# Designing a minibinder for UPF0147 protein EF806_02545

The target is UPF0147 protein EF806_02545, from Euryarchaeota.

Target sequence: MMSTKEETIRECVDIIEKIIADASVPKNIRRVVGEVRSNILDESKDIPMRATMAISLLEEISSDSNMPLPTRTKIWEVISLLETISVD

Starting binder: MTEEEKRELKDLFVGFRAARYLKELLEKEDFKEAYEVIEAMMEFIENKAKAGNPFFIKYYENLKKARKIVKKLIEAQ

Predicted structure:
Amino acid sequence: MMSTKEETIRECVDIIEKIIADASVPKNIRRVVGEVRSNILDESKDIPMRATMAISLLEEISSDSNMPLPTRTKIWEVISLLETISVD
Amino acid sequence: MTEEEKRELKDLFVGFRAARYLKELLEKEDFKEAYEVIEAMMEFIENKAKAGNPFFIKYYENLKKARKIVKKLIEAQ
């Protein structure tokens, strides 16, 4: 049985994996999103810390004008979800 | 855009980090693109707000307020 925070992490990972698998997404964006996936899944850190670090990485690319709108929307959704679990 | 409108728009997104791009558009007064971004954000947030999550309820309400203000700003151009 998963906690609500663990369910939120799963949802974020699912969205992120769609970005990583999308060849129309620029490689620099897919690389940063791959770092986000590794960070979110890093069980050596507590969930609020993983969420906060992941948000910071995603914010850095969220203003990239070369990002396709569907990819931006996915990134905004992930940031919003992570915000709900970034506080204790 | 008046100082009052600027302050109101800024206050609506305090605590919503996903809105960083939207805030940058508003600062540049790129209101047509800001309107499109608001609508795109409302689309993915609506279902989570309807599910009752307080964070997404507030976010959705603030996006609706921002949309109304931005529409007025576009029409005043």
């Amino acid at each position: 049985m998963m906690s609500t925070k663990e369910e939120t992490i799963r949802e974020c990972v699912d969205i992120i994996e769609k970005i990583i698998a999308d060849a129309s997404v620029p490689k620099n964006i897919r690389r940063v999103v791959g770092e986000v996936r590794s960070n979110i899944l890093d069980e050596s850190k507590d969930i609020p810390m993983r969420a906060t670090m992941a948000i910071s990485l995603l914010e850095e690319i969220s203003s990239d004008s070369n990002m396709p709108l569907p990819t931006r929307t996915k990134i905004w959704e992930v940031i919003s979800l992570l915000e709900t679990i970034s506080v204790d | 855009m008046t100082e009052e409108e600027k302050r109101e728009l800024k206050d609506l997104f305090v605590g919503f980090r996903a809105a960083r791009y939207l805030k940058e558009l508003l600062e540049k007064e790129d209101f047509k693109e800001a309107y499109e971004v608001i609508e795109a954000m409302m689309e993915f947030i609506e279902n989570k707000a309807k599910a009752g999550n307080p964070f997404f309820i507030k976010y959705y309400e603030n996006l609706k307020k921002a949309r109304k203000i931005v529409k007025k700003l576009i029409e005043a151009q």

Every structure here is computed, and each swap's effect is inferred from the predicted interface rather than measured.

## Step 1: R17N

Problem: The binder's loop residue Arg17 lies against the target's Ile55, Glu59 and Glu83, with a salt bridge to Glu59 and a backbone hydrogen bond to Glu83. What does R17N do?

Solution: Predicted affinity decreases sharply, and no reliable pose emerges. Asparagine probably lacks the reach and charge this acidic patch calls for.

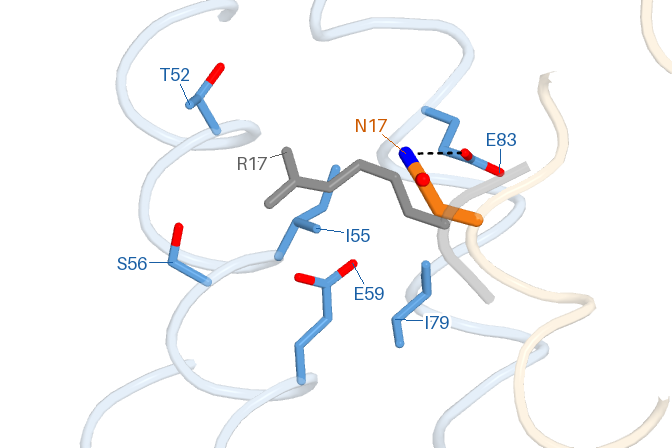
R17N near Ile55, Glu59 and Glu83, with the old side chain gray, the new one orange and target residues blue. Only one of the repeated predictions is pictured each time, with dashes for its possible hydrogen bonds; the text follows the consensus of the predictions, so the two can differ.

## Step 2: E29G

Problem: Glu29, in a binder loop, makes no consistent contact with the target. How does E29G fare?

Solution: Predicted affinity is essentially unchanged. Glycine makes no steady contact either, so this side chain seems dispensable.

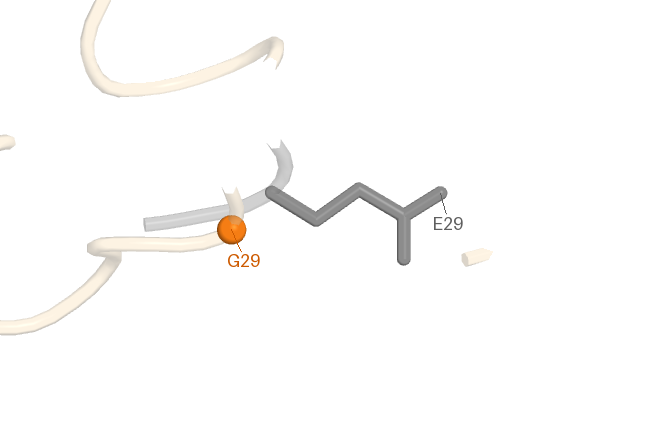
E29G, with no target residue near enough to draw.

## Step 3: A18V

Problem: The binder's loop residue Ala18 rests on the target's Trp76 and Ile79. What happens with A18V?

Solution: The swap is predicted to diminish binding greatly, leaving the placement uncertain. Branched valine may crowd this spot or distort the loop.

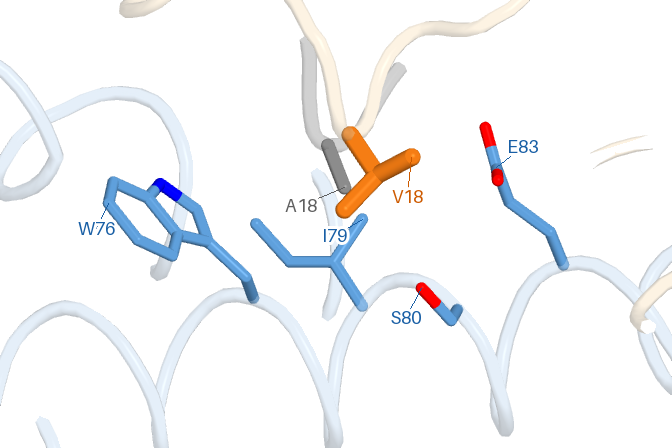
A18V beside Trp76, Ile79, Ser80 and Glu83.

## Step 4: R20K

Problem: Arg20, in the binder's second helix, just grazes the target's Glu59. What is the effect of R20K?

Solution: Predicted affinity holds steady. Lysine brushes the target's Glu59, Ser62 and Ser63, and keeping the positive charge is probably enough.

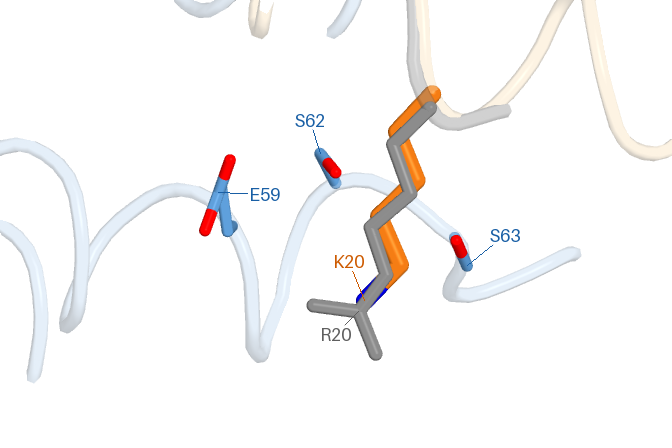
R20K near Glu59, Ser62 and Ser63.

## Step 5: R17Q

Problem: The binder's Arg17 pairs with the target's Glu59 and also meets Ile55 and Glu83. How does R17Q compare?

Solution: Predicted affinity decreases steeply, with no dependable pose. Glutamine is longer than asparagine but also neutral, which points to the lost salt bridge.

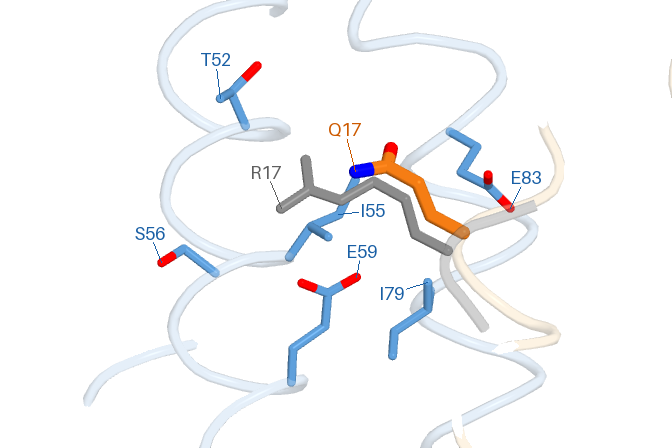
R17Q among Ile55, Glu59 and Glu83.

## Step 6: G15A/A18W/E24K

Problem: The binder's Gly15 skims the target's Glu83, Ala18 sits on Trp76 and Ile79, and Glu24 hydrogen-bonds to Ser63. What does G15A/A18W/E24K do?

Solution: Predicted affinity stays about level, so the parent is kept. The binder docks differently: Trp18 meets the target's Leu69, Thr73 and Trp76, while Ala15 and Lys24 have no steady partners. The new contacts may offset those lost, but they do not show that tryptophan fits the original pose.

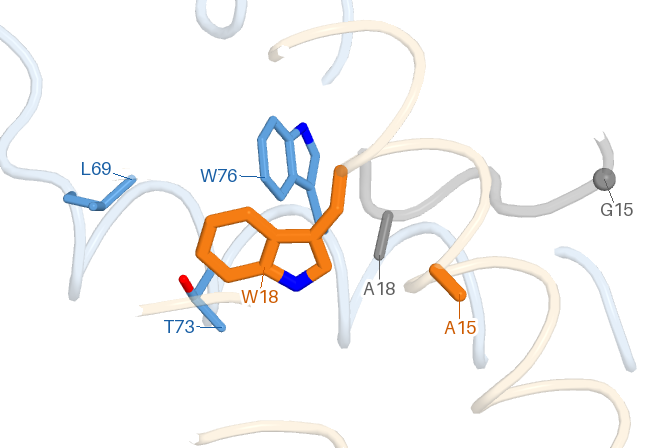
A18W and G15A with Leu69, Thr73 and Trp76, the old binder overlaid on the new pose.

## Step 7: F55G

Problem: Phe55, in the binder's fourth helix, covers the target's Ser80, Glu83 and Thr84. What follows from F55G?

Solution: A large decrease in predicted affinity follows, and the docking becomes uncertain. Glycine removes the ring's packing surface and may also loosen the helix.

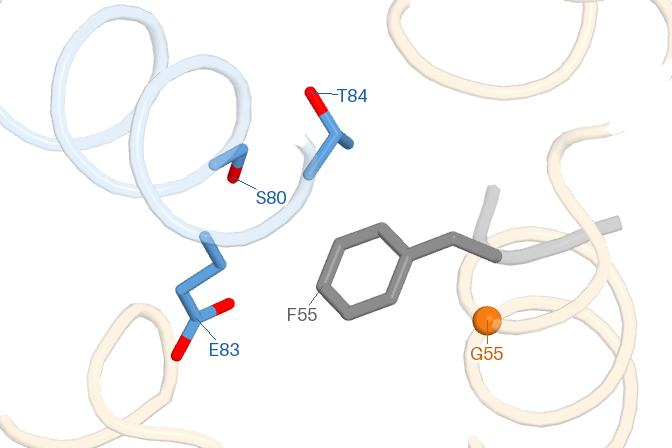
F55G opposite Ser80, Glu83 and Thr84.

## Step 8: F55Y

Problem: The binder's Phe55 lies across the target's polar Ser80, Glu83 and Thr84. How does F55Y fare?

Solution: Predicted affinity increases, and this becomes the parent. Tyrosine keeps the same partners, while the binder's Arg17 gains a hydrogen bond to the target's Ser56. A ring with a hydroxyl plausibly suits this polar surface.

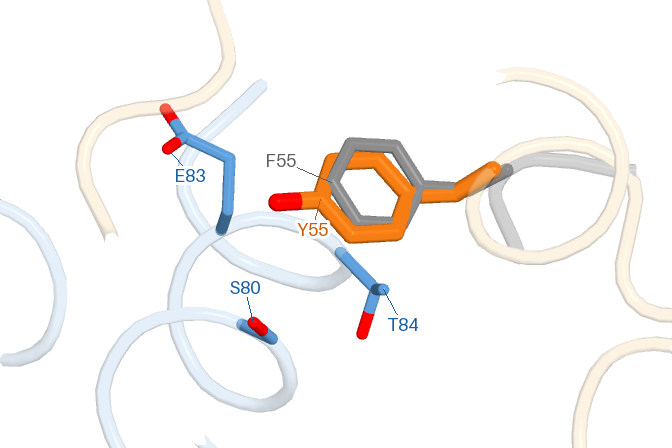
F55Y against Ser80, Glu83 and Thr84.

## Step 9: F16N

Problem: The binder's loop residue Phe16 only lightly touches the target's Ser80 and Glu83. Does F16N matter?

Solution: It is predicted to diminish binding severely, and no trustworthy pose remains. Such light contacts don't explain the loss; the ring may support the loop carrying Arg17.

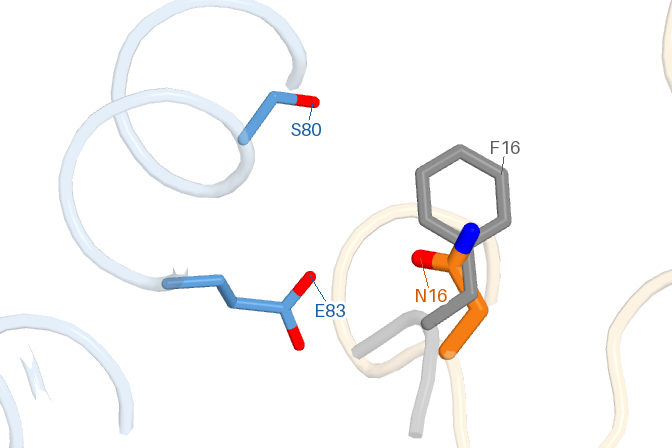
F16N near Ser80 and Glu83.

## Step 10: R17V

Problem: The binder's Arg17 now engages the target's Ile55, Ser56, Glu59 and Glu83. What does R17V do?

Solution: Predicted affinity decreases drastically, and the binder cannot be placed reliably. Valine offers neither a salt bridge nor a side-chain hydrogen bond, so hydrophobicity alone seems insufficient.

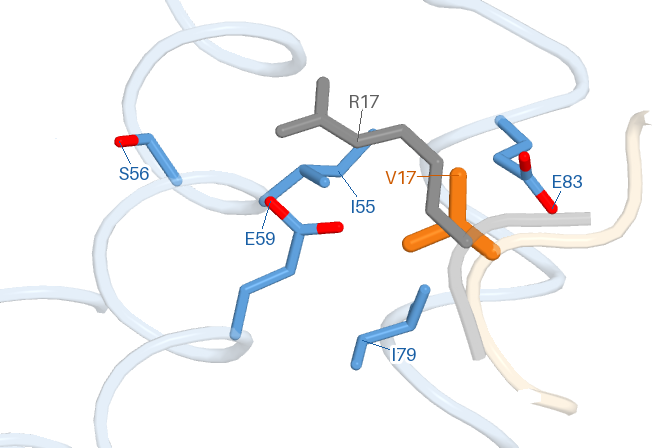
R17V facing Ile55, Ser56, Glu59 and Glu83.

## Step 11: M41H

Problem: Met41, in the binder's third helix, leans on the target's Trp76. What is the effect of M41H?

Solution: The swap is predicted to boost binding and joins the parent. Histidine also meets Trp76, perhaps favorably, ring against ring. The binder's Ala18 gains the target's Ser80, Phe44 trades Thr73 and Trp76 for Leu81, and Arg17 loses its bond to Ser56, so wider repacking may contribute.

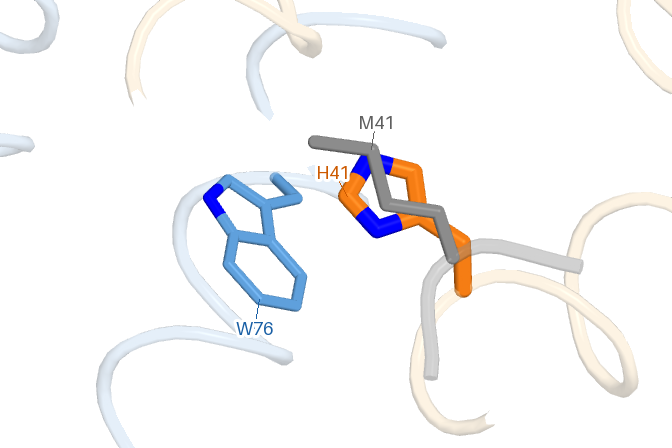
M41H beside Trp76.

## Step 12: R17Y/F44V/Y59H

Problem: The binder's Arg17 forms a salt bridge with the target's Glu59, Phe44 presses on Glu77 and Leu81, and Tyr59 grazes Ser80. How does R17Y/F44V/Y59H fare?

Solution: Predicted affinity decreases sharply, without a credible pose. Losing Arg17 could be enough, given the earlier swaps there, but the three effects cannot be separated.

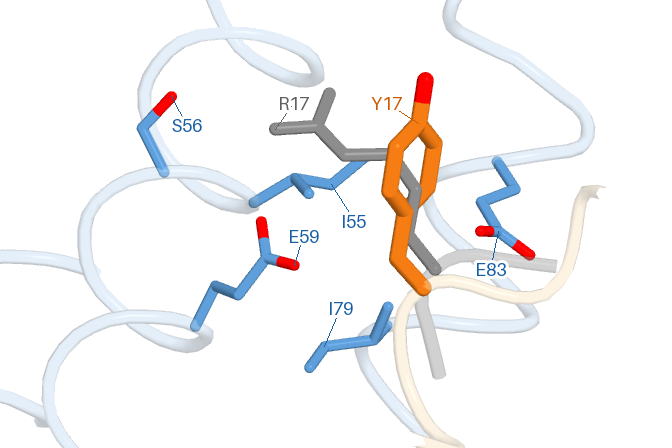
R17Y near Ile55, Glu59 and Glu83.

## Step 13: R20K/I45S/Y59M

Problem: In this parent, the binder's Arg20 has a salt bridge to the target's Glu59, while Ile45 and Tyr59 skim Ser80. What does R20K/I45S/Y59M do?

Solution: Predicted affinity increases, and all three swaps carry forward. Lys20 touches Glu59 without the salt bridge, Ser45 has no steady partner, and Met59 reaches the target's Trp76. The binder's Ala19 also meets Trp76, Arg17 regains its bond to Ser56, Ala18 adds a backbone hydrogen bond to Glu83, and Phe56 loses Thr84. Fuller packing around Trp76 may help, though no single swap can be credited.

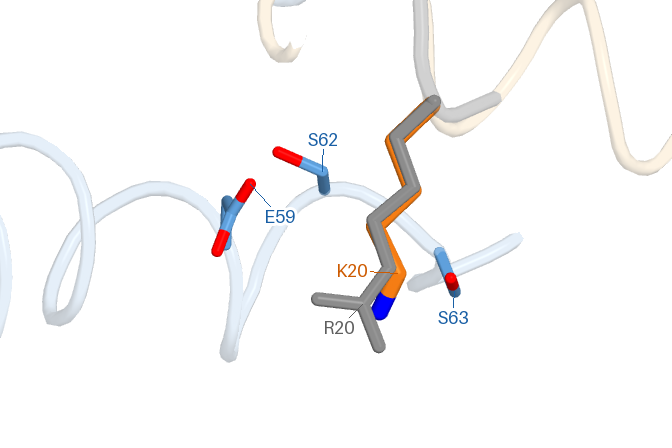
R20K alongside Glu59, Ser62 and Ser63.

## Step 14: F56W

Problem: Phe56, in the binder's fourth helix, sits on the target's Ser80 and Leu81. What happens with F56W?

Solution: Predicted affinity decreases, so Phe56 stays. Tryptophan keeps both partners and adds Thr84, and the binder's Tyr55 gains a hydrogen bond to Ser80. These contacts don't account for the decline; the larger ring may fit awkwardly.

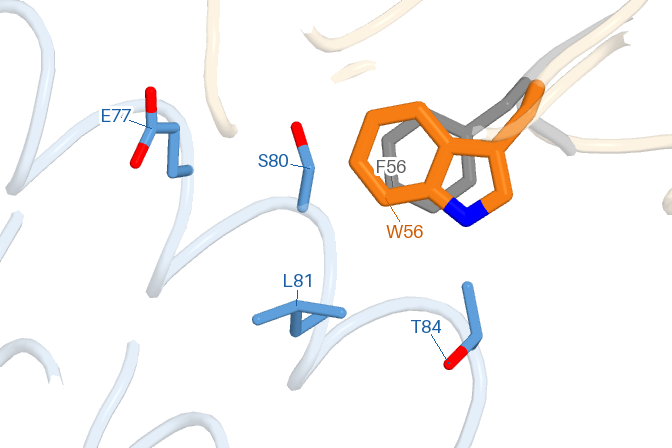
F56W near Glu77, Ser80, Leu81 and Thr84.

## Step 15: E24M

Problem: Glu24, in the binder's second helix, hydrogen-bonds to the target's Ser63. How does E24M compare?

Solution: Little changes in predicted affinity, and the parent stands. Methionine simply rests against Ser63, suggesting the hydrogen bond is replaceable.

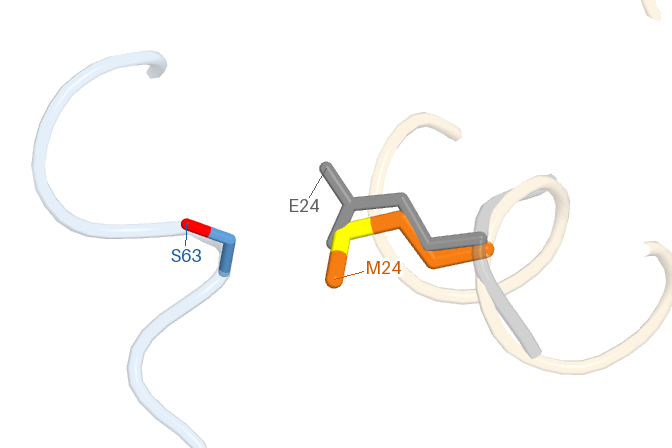
E24M next to Ser63.

## Step 16: R17Y/H41M/Y55K

Problem: The binder's Arg17 pairs with the target's Glu59, His41 contacts Thr73 and Trp76, and Tyr55 covers Ser80, Glu83 and Thr84, hydrogen-bonding to Glu83. What does R17Y/H41M/Y55K do?

Solution: The combination is predicted to diminish binding greatly, with no convincing pose. It removes Arg17's charge and two previously favorable substitutions, so any of them could contribute.

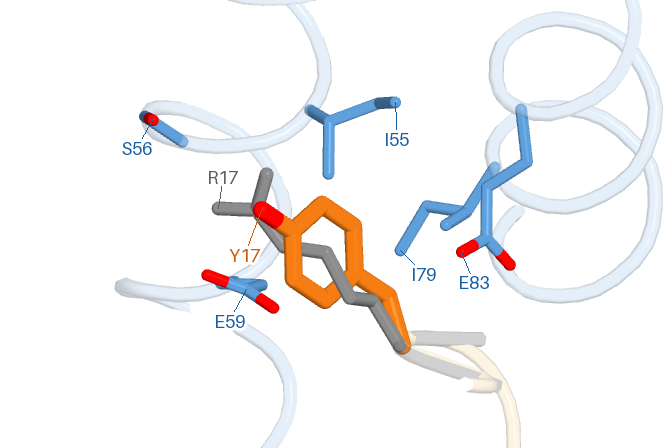
R17Y near Ile55, Glu59 and Glu83, with the variant overlaid on the parent's pose.

## What this target wants

The best design comes from step 13 and carries R20K/M41H/I45S/F55Y/Y59M. Its interface is confidently modelled, and its predicted affinity is far above the start's.

Final binder: MTEEEKRELKDLFVGFRAAKYLKELLEKEDFKEAYEVIEAHMEFSENKAKAGNPYFIKMYENLKKARKIVKKLIEAQ

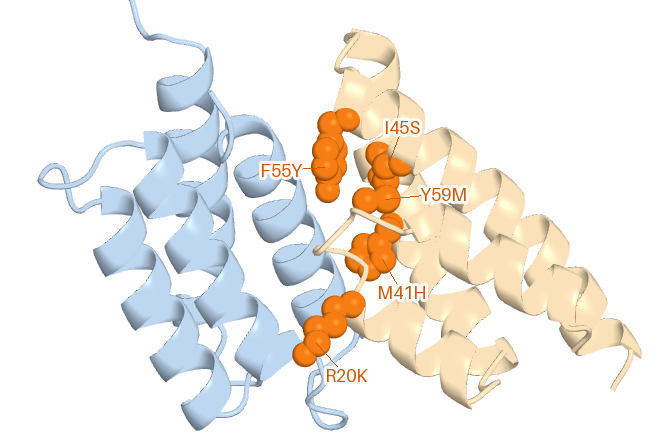
The final complex, with the target pale blue, the binder pale orange and changed side chains as orange spheres.

The predictions favor arginine at binder position 17, reaching the target's Glu59 and Ser56, with the loop backbone bonded to Glu83. Every variant lacking it fares far worse. Beside it, they favor keeping Phe16 and, in this pose, a small Ala18.

Around the target's Trp76, the favored design gathers mostly nonpolar side chains: Ala18, Ala19, Leu22, Val37, Met59 and Leu63, plus His41, which outperforms methionine. Over the target's Ser80 to Thr84, the predictions favor aromatic rings: tyrosine at binder position 55, and phenylalanine rather than tryptophan at 56. The binder's Tyr21, Phe44 and Lys48 also make contacts, but none is tested alone. Positions 20, 24 and 29 tolerate the single swaps tried.

The predictions argue against neutral residues at 17, asparagine at 16, valine at 18 and stripping the ring from 55.